Designing a minibinder for the anti-sigma F factor antagonist

The target is the anti-sigma F factor antagonist from Clostridium.

Target sequence: MWKIEEVCNVKIIYLDKEFYLDSNEVFEALIKETLEEKNKIVILSLKNIEFINSTMLGEILRFYKELIHSKGELVISSLSEDIRNLLEVTRINKIIKIFESEVEAIEYFKSLDIDYNNIKRDKK

Starting binder sequence: SEREKIIQFLLDLLVYYYKMVKETGGEDPIDQLALEILAEALIEERGINATVEEIKKMIERLAKEQ

Folding the sequences together gives this model.
């Protein structure tokens, strides 16, 4: 239901377009596996996803929360126009950072690496 | 109807997130921010009085399901 790639110490998760069939199980597995690893910096790519319902978005928020609590990070990349509009209307884009592509998300994290000894989880 | 679909999506999302918050005790600042952001979105679409009533109904319904 997903593919994982690691680039520059960032985990990129590509959800398959059929993940909606088992979305709860998918996110439970992703959370468990990611929290067991040292690297908790995640790009969730939706490049193959044309549809998200409210349950799936809630599960993404849960994944975000678990990563933040574990001193990691979750960003989203490669949204279709419809999903981008949905995140804007629901204001989830104010909680989770969104990038046009995986490349741009990687560049963001690389820019943080220049000063990674000073990178801290910011206060809310 | 398009607006109504957006409103229903927001309500469904609030229900999902509220259930998740109850599972974890509800004192997490991230949970507070997420609920606040979703409530603000619903207020923008529907107005504060309607939003308050819908949230009250949601909480009452979920309390019965416990």

Every structure and binding outcome here is a computed prediction, not a measurement.

Trial 1. What happens when the starting binder takes the swaps F9W, A41V and E44L? F9, in its first helix, nestles among target N53, S54, L57, L86 and T90. In its second helix, A41 rests against target T90 and R91, and E44 forms a salt bridge with R91.

Prediction: The variant ranks far worse, and its placement on the target is uncertain. Larger side chains at 9 and 41 may crowd the interface, but no single swap can be blamed.

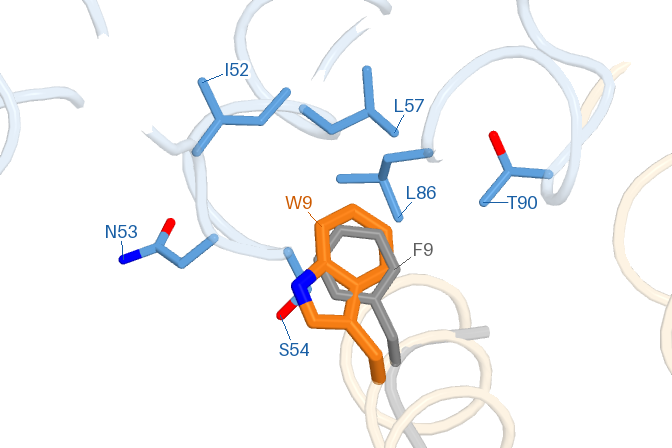
F9W, with the old side chain gray, the new one orange, and target residues including L57, L86 and T90 blue. Only one of the repeated predictions is pictured each time, with dashes for its possible hydrogen bonds; the text counts only contacts that most of the models share.

Trial 2. How do F9V, M20Q and E44A fare together? They shrink the ring beside target L57 and L86, replace a first-helix methionine lying against target R62, and remove an acid paired with target R91.

Prediction: This set ranks worse than the start and yields no reliable bound arrangement. Valine may fill too little of the space F9 occupies, though the other swaps could contribute.

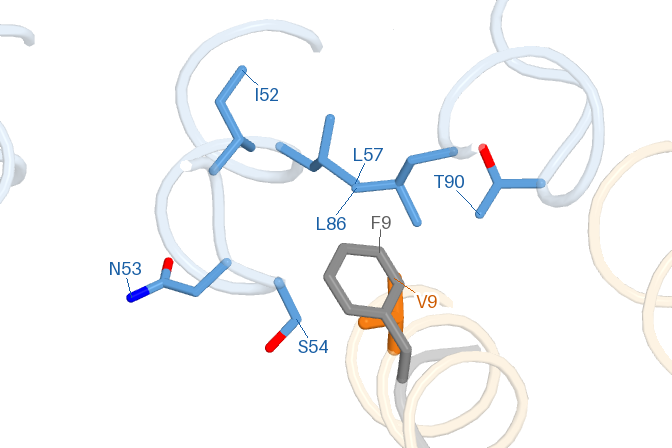
F9V beside target S54, L57, L86 and T90.

Trial 3. What does A41L do alone, at the alanine facing target T90 and R91?

Prediction: It ranks worse. The leucine finds no lasting partner, and binder L13 loses touch with target T90, although binder Y16 gains hydrogen bonds to target N24 and E59. The spot probably suits a small side chain.

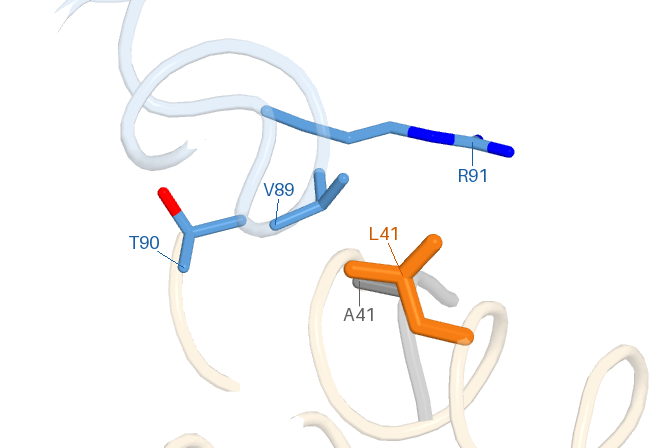
A41L with target V89, T90 and R91.

Trial 4. What follows from E27M, at a binder loop residue with no consistent contact with the target?

Prediction: The swap ranks better and is carried forward in the best design so far. Methionine makes no consistent contact either, but neighboring D28 gains a salt bridge to target K65. Any benefit seems indirect, perhaps from removing a negative charge in an acidic loop.

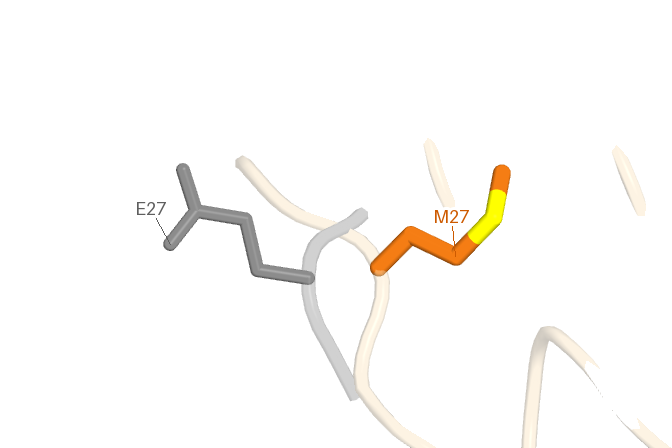
E27M, with no target residue near enough to be drawn.

Trial 5. Where do D28Q, I30M and E40W leave the design? Binder D28 pairs with target K65 and hydrogen-bonds to H69. In the binder's second helix, I30 leans on target K65 and I68, while E40 only grazes target R91.

Prediction: They rank worse than the best design so far. Q28 loses the aspartate's interactions, M30 adds contact with target Y64, and W40 still only grazes R91. The lost loop interactions or the longer side chain at 30 could be responsible.

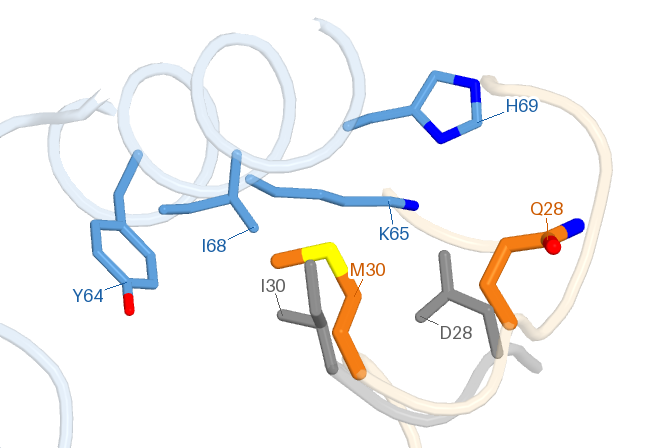
I30M and D28Q near target Y64, K65, I68 and H69.

Trial 6. What is the effect of Y16F, E40F and A41E? First-helix Y16 lies across target T55, G58 and E59; E40 skims target R91, and A41 meets target T90 and R91.

Prediction: Together they rank far worse. F16 keeps the tyrosine's contacts, F40 settles against R91, and E41 touches target V89 and forms a salt bridge with R91. These contacts do not explain the drop, though A41L also suggests that enlarging position 41 is costly.

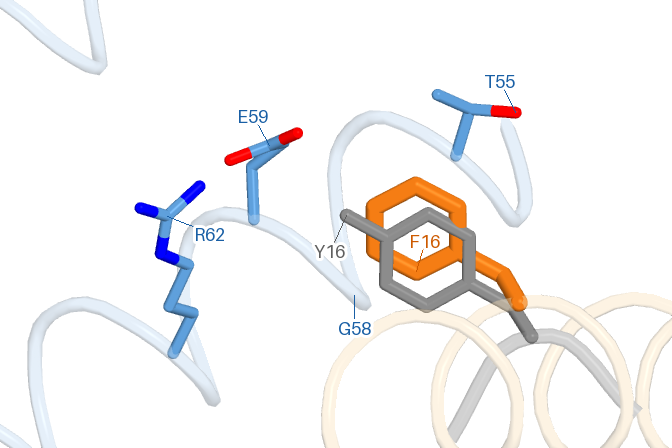
Y16F with target T55, G58, E59 and R62.

Trial 7. How does the binder respond to Y16K, T24A and G26T? Y16 covers target T55, G58 and E59, T24 brushes target K65 from the first helix, and G26 sits in the loop without a regular partner.

Prediction: The result ranks far worse. K16 hydrogen-bonds to target S54 and T55 but leaves G58 and E59. A flat ring may cover the surface at a glycine better than lysine can, and replacing the binder's own G26 may strain its loop.

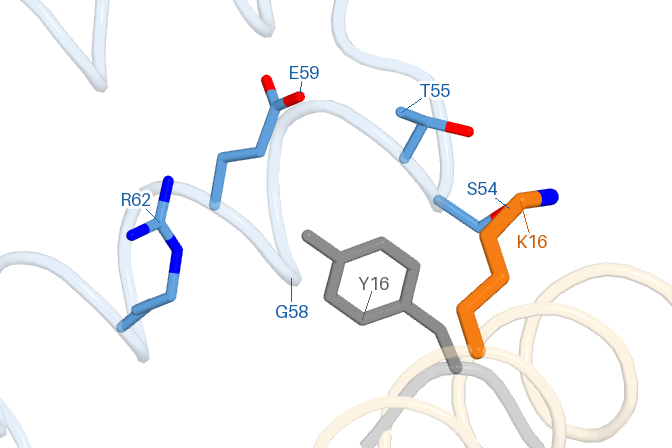
Y16K beside target S54, T55, G58 and E59.

Trial 8. What comes of L13T, at a first-helix leucine touching target S54 and L57?

Prediction: This single swap ranks worse. Threonine keeps only the L57 contact, and binder D28 loses its salt bridge to target K65, despite some new contacts elsewhere. A shorter, more polar side chain probably fills this hydrophobic spot less well.

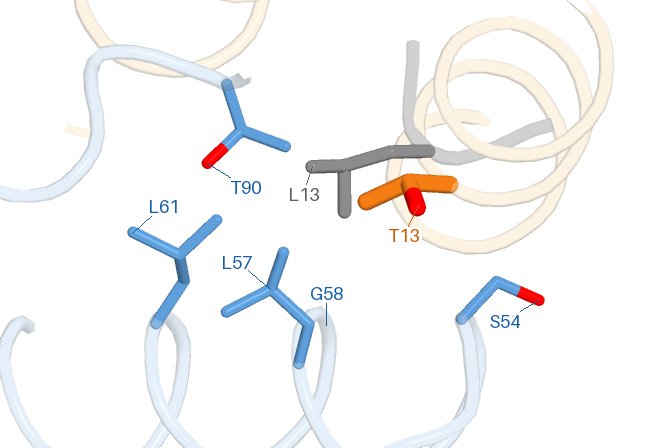
L13T among target S54, L57, L61 and T90.

Trial 9. What about Y16A, A34D and L38Q? Y16 sits over target T55, G58 and E59. On the second helix, A34 lightly meets target I95, and L38 skims target T90 and I92.

Prediction: The combination ranks far worse, with no dependable placement. Removing the ring while putting polar groups beside the target's isoleucines plausibly undermines packing on both binder helices.

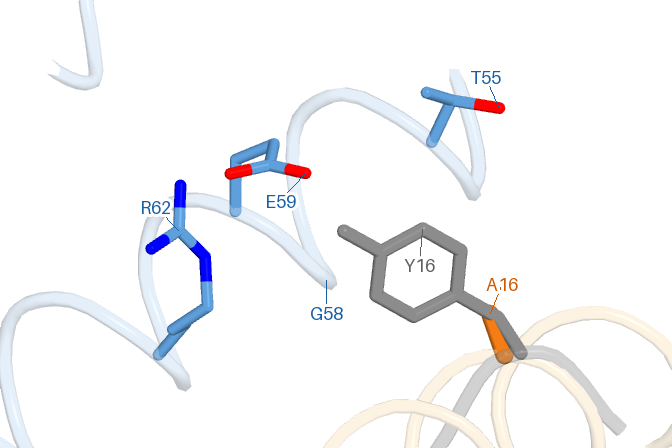
Y16A with target T55, G58, E59 and R62.

Trial 10. How do L13K, D31P and E40D compare with the best design so far? L13 touches target S54 and L57, second-helix D31 forms a salt bridge with target K65, and E40 just reaches target R91.

Prediction: They rank far worse, and the bound structure is too uncertain to read. Lysine may bring charge into a hydrophobic spot, while proline removes an acid and may distort the helix.

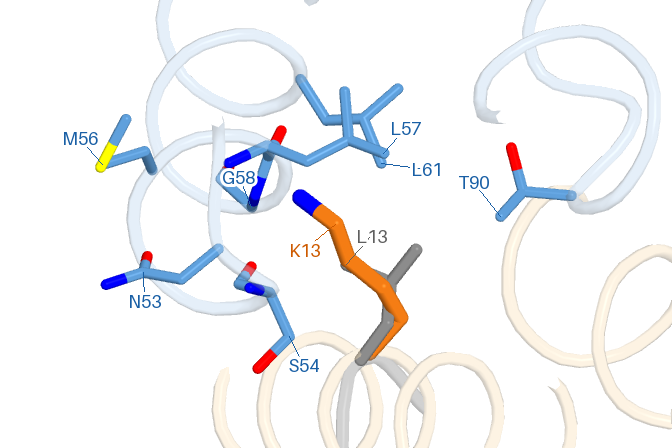
L13K laid onto the earlier design's pose, near target S54, L57, L61 and T90.

Trial 11. What results from F9G, Y16A and A41W? F9 occupies the patch around target L57 and L86, Y16 covers target G58 and its neighbors, and A41 faces target T90 and R91.

Prediction: This design ranks far worse and cannot be placed with confidence. It strips rings from the first helix and adds bulk where alanine seems to fit, and either change could be damaging.

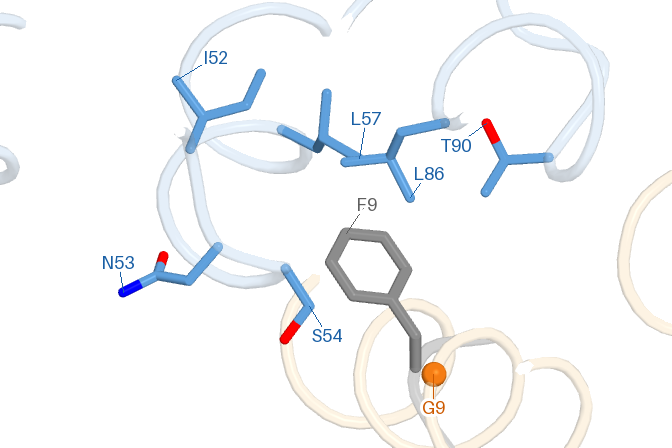
F9G beside target N53, L57, L86 and T90.

Trial 12. Where do L10F, I30L and E40D land? First-helix L10 contacts target T90, I30 rests on target K65 and I68, and E40 is at the edge of target R91.

Prediction: The trio ranks far worse. F10 adds target V89, L30 adds target Y64, and D40 forms a salt bridge with R91. Meanwhile, binder I6 loses V89 and binder D28 loses its bridge to K65. The larger F10 may displace I6, but the contacts do not clearly account for so large a fall.

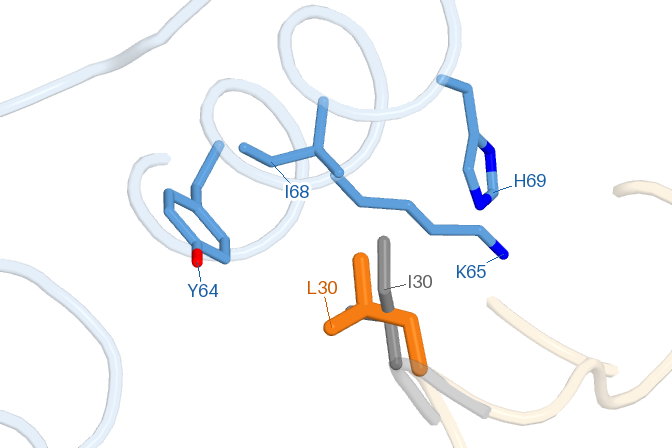
I30L with target Y64, K65, I68 and H69.

Trial 13. What do E2R, I30V and I48T bring? I30 touches target K65 and I68, whereas first-helix E2 and loop residue I48 have no regular target partners.

Prediction: The variant ranks better and becomes the best design so far. V30 keeps K65 and trades I68 for target Y64; R2 and T48 stay off the interface. Binder Y16 gains a hydrogen bond to target E59, and binder L38 and E45 reach target I92 and V89, respectively, although the D28 salt bridge goes. The smaller valine may let the helices settle differently, but the other swaps could also matter.

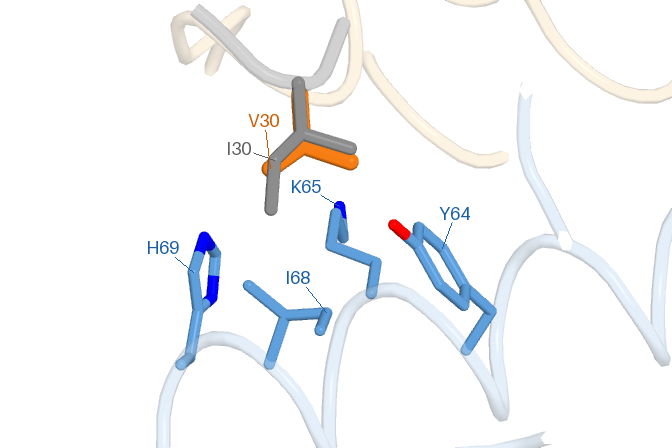
I30V with target Y64, K65, I68 and H69.

Trial 14. How do M20F, D28S and I37T play out? M20 lies along target R62, D28 hydrogen-bonds to target H69, and second-helix I37 contacts target R91 and I95.

Prediction: The design ranks about the same, so the swaps are not kept. S28 and T37 preserve their predecessors' contacts, and F20 extends to target K65. An even result can conceal effects that cancel.

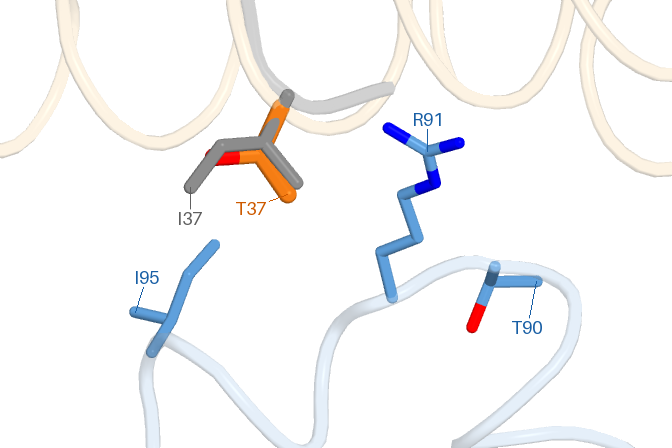
I37T beside target T90, R91 and I95.

Trial 15. What does M20F do by itself, replacing the methionine against target R62?

Prediction: Alone, it ranks worse. The ring touches target R62 and K65, and binder D28 regains its salt bridge, so the contacts offer no clear reason. Flexible methionine may fit better here, and D28S, I37T or both apparently offset the cost in the previous trial.

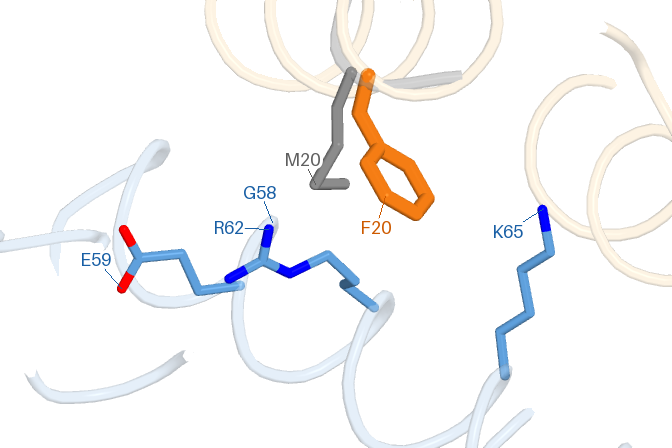
M20F near target G58, E59, R62 and K65.

Trial 16. What happens with T24E, A34I and I37T? T24 has only glancing contact with target K65, as does A34 with target I95, while I37 rests against target R91 and I95.

Prediction: This set ranks better, and all three swaps join the best design so far. E24 forms salt bridges with target R62 and K65, despite lying near the like charge of target E66. I34 reaches target L61, and T37 retains the old contacts. Charge pairing and added hydrophobic packing are both plausible causes, and neither is tested alone.

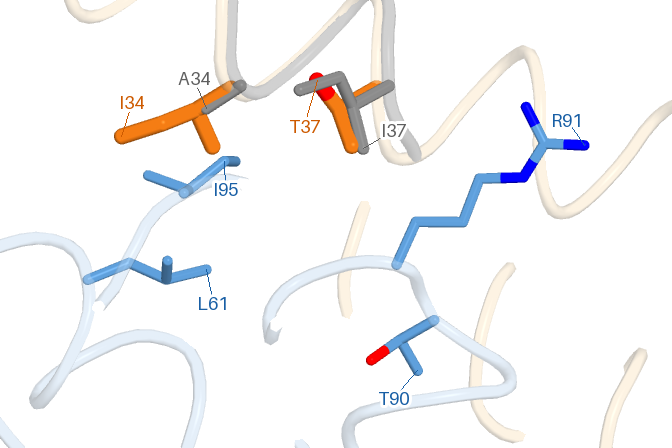
I37T and A34I with target L61, T90, R91 and I95.

Trial 17. How does the design fare with F9A, L10E and V30W? F9 fills the patch around target L57 and L86, L10 meets target T90, and V30 touches target Y64 and K65.

Prediction: It ranks far worse. A9 has only a backbone hydrogen bond to target S54, E10 hardly reaches target V89 and T90, and W30 adds target I68. Binder L38 also loses target I92. Losing the hydrophobic contacts at 9 and 10 is a likely cause, possibly compounded by bulk at 30.

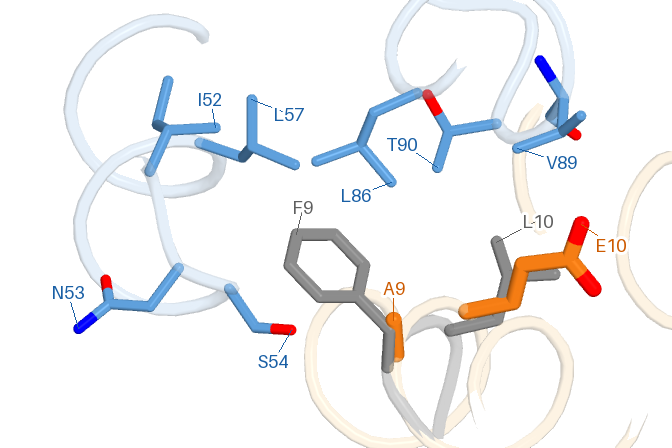
F9A and L10E near target S54, L57, L86, V89 and T90.

Trial 18. What follows when E44R reverses the charge of a binder residue paired with target R91?

Prediction: The variant ranks about level and is not carried forward. R44 lies against R91 despite their like charges, and the salt bridge that binder E40 now makes with R91 disappears as well. These charge pairs seem to contribute little, perhaps because water screens them.

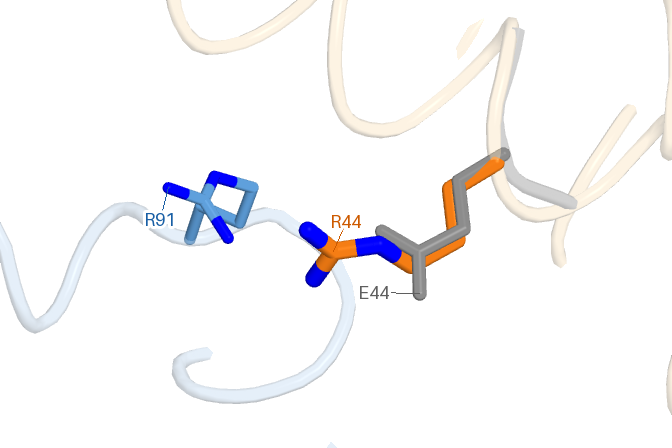
E44R beside target R91.

Trial 19. What is the effect of D12N, Y17H and E45Q? On the first helix, D12 brushes target S54 and Y17 leans on target L61; on the second, E45 contacts target V89.

Prediction: The ranking is about unchanged, and the best design so far stays. N12 still brushes S54, H17 loses L61, and Q45 only skims V89. These positions appear tolerant, perhaps in part because binder I34 also covers L61.

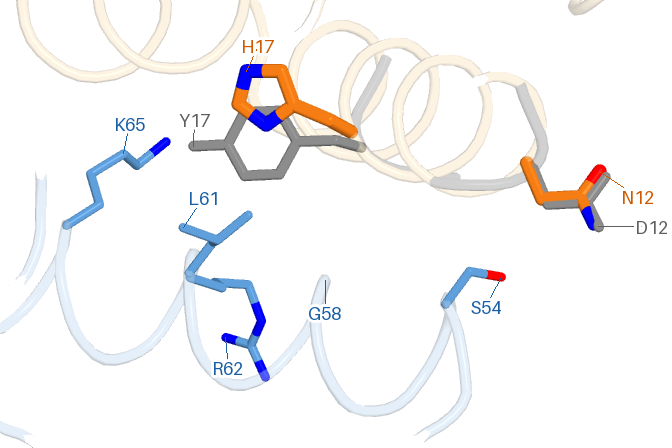
Y17H and D12N with target S54, G58, L61 and R62.

The best design overall comes from trial 16 and carries E2R, T24E, E27M, I30V, A34I, I37T and I48T. It ranks far better than the start, and its interface is predicted with confidence.

Final binder sequence: SRREKIIQFLLDLLVYYYKMVKEEGGMDPVDQLILETLAEALIEERGTNATVEEIKKMIERLAKEQ

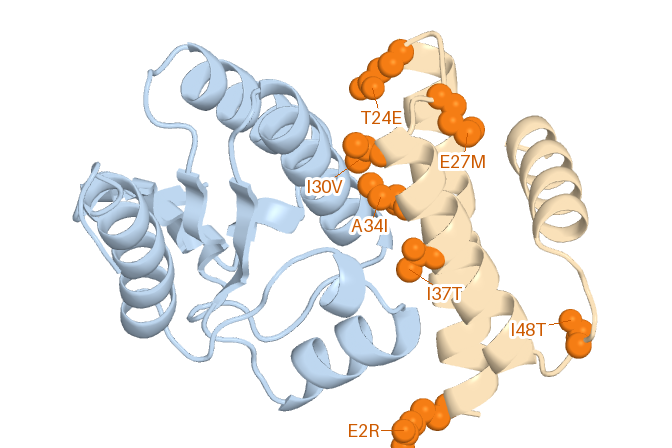
The whole final complex, with the target pale blue, the binder pale orange, and side chains that differ from the start as orange spheres.

For this target, the predictions favor a first helix with a hydrophobic face: F9 against target L57, L86 and T90, L10 beside target T90, L13 on target L57, and the Y16 ring over target G58. Only the preference at 13 is shown by a single swap; the others are inferred from combinations. Against target R62, methionine at binder position 20 ranks better than phenylalanine.

Farther along, the favored binder offers acids at 24 and 31 to the basic patch of target R62 and K65, a compact valine at 30 to target Y64, and isoleucine at 34 to target L61, although none of these is tested alone. Binder L38 meets target I92, and a small alanine at 41 fits against target T90 and R91. Binder positions 12, 17, 37, 44 and 45 appear more forgiving.

The predictions argue against enlarging position 41, shortening L13 to a polar residue and, less certainly, removing the rings at 9 and 16 or adding bulk at 30. Extra contacts alone are a poor guide: variants that gain a salt bridge to target R91 can rank far worse, so preserving the fit of the hydrophobic face appears to matter more than pairing that charge.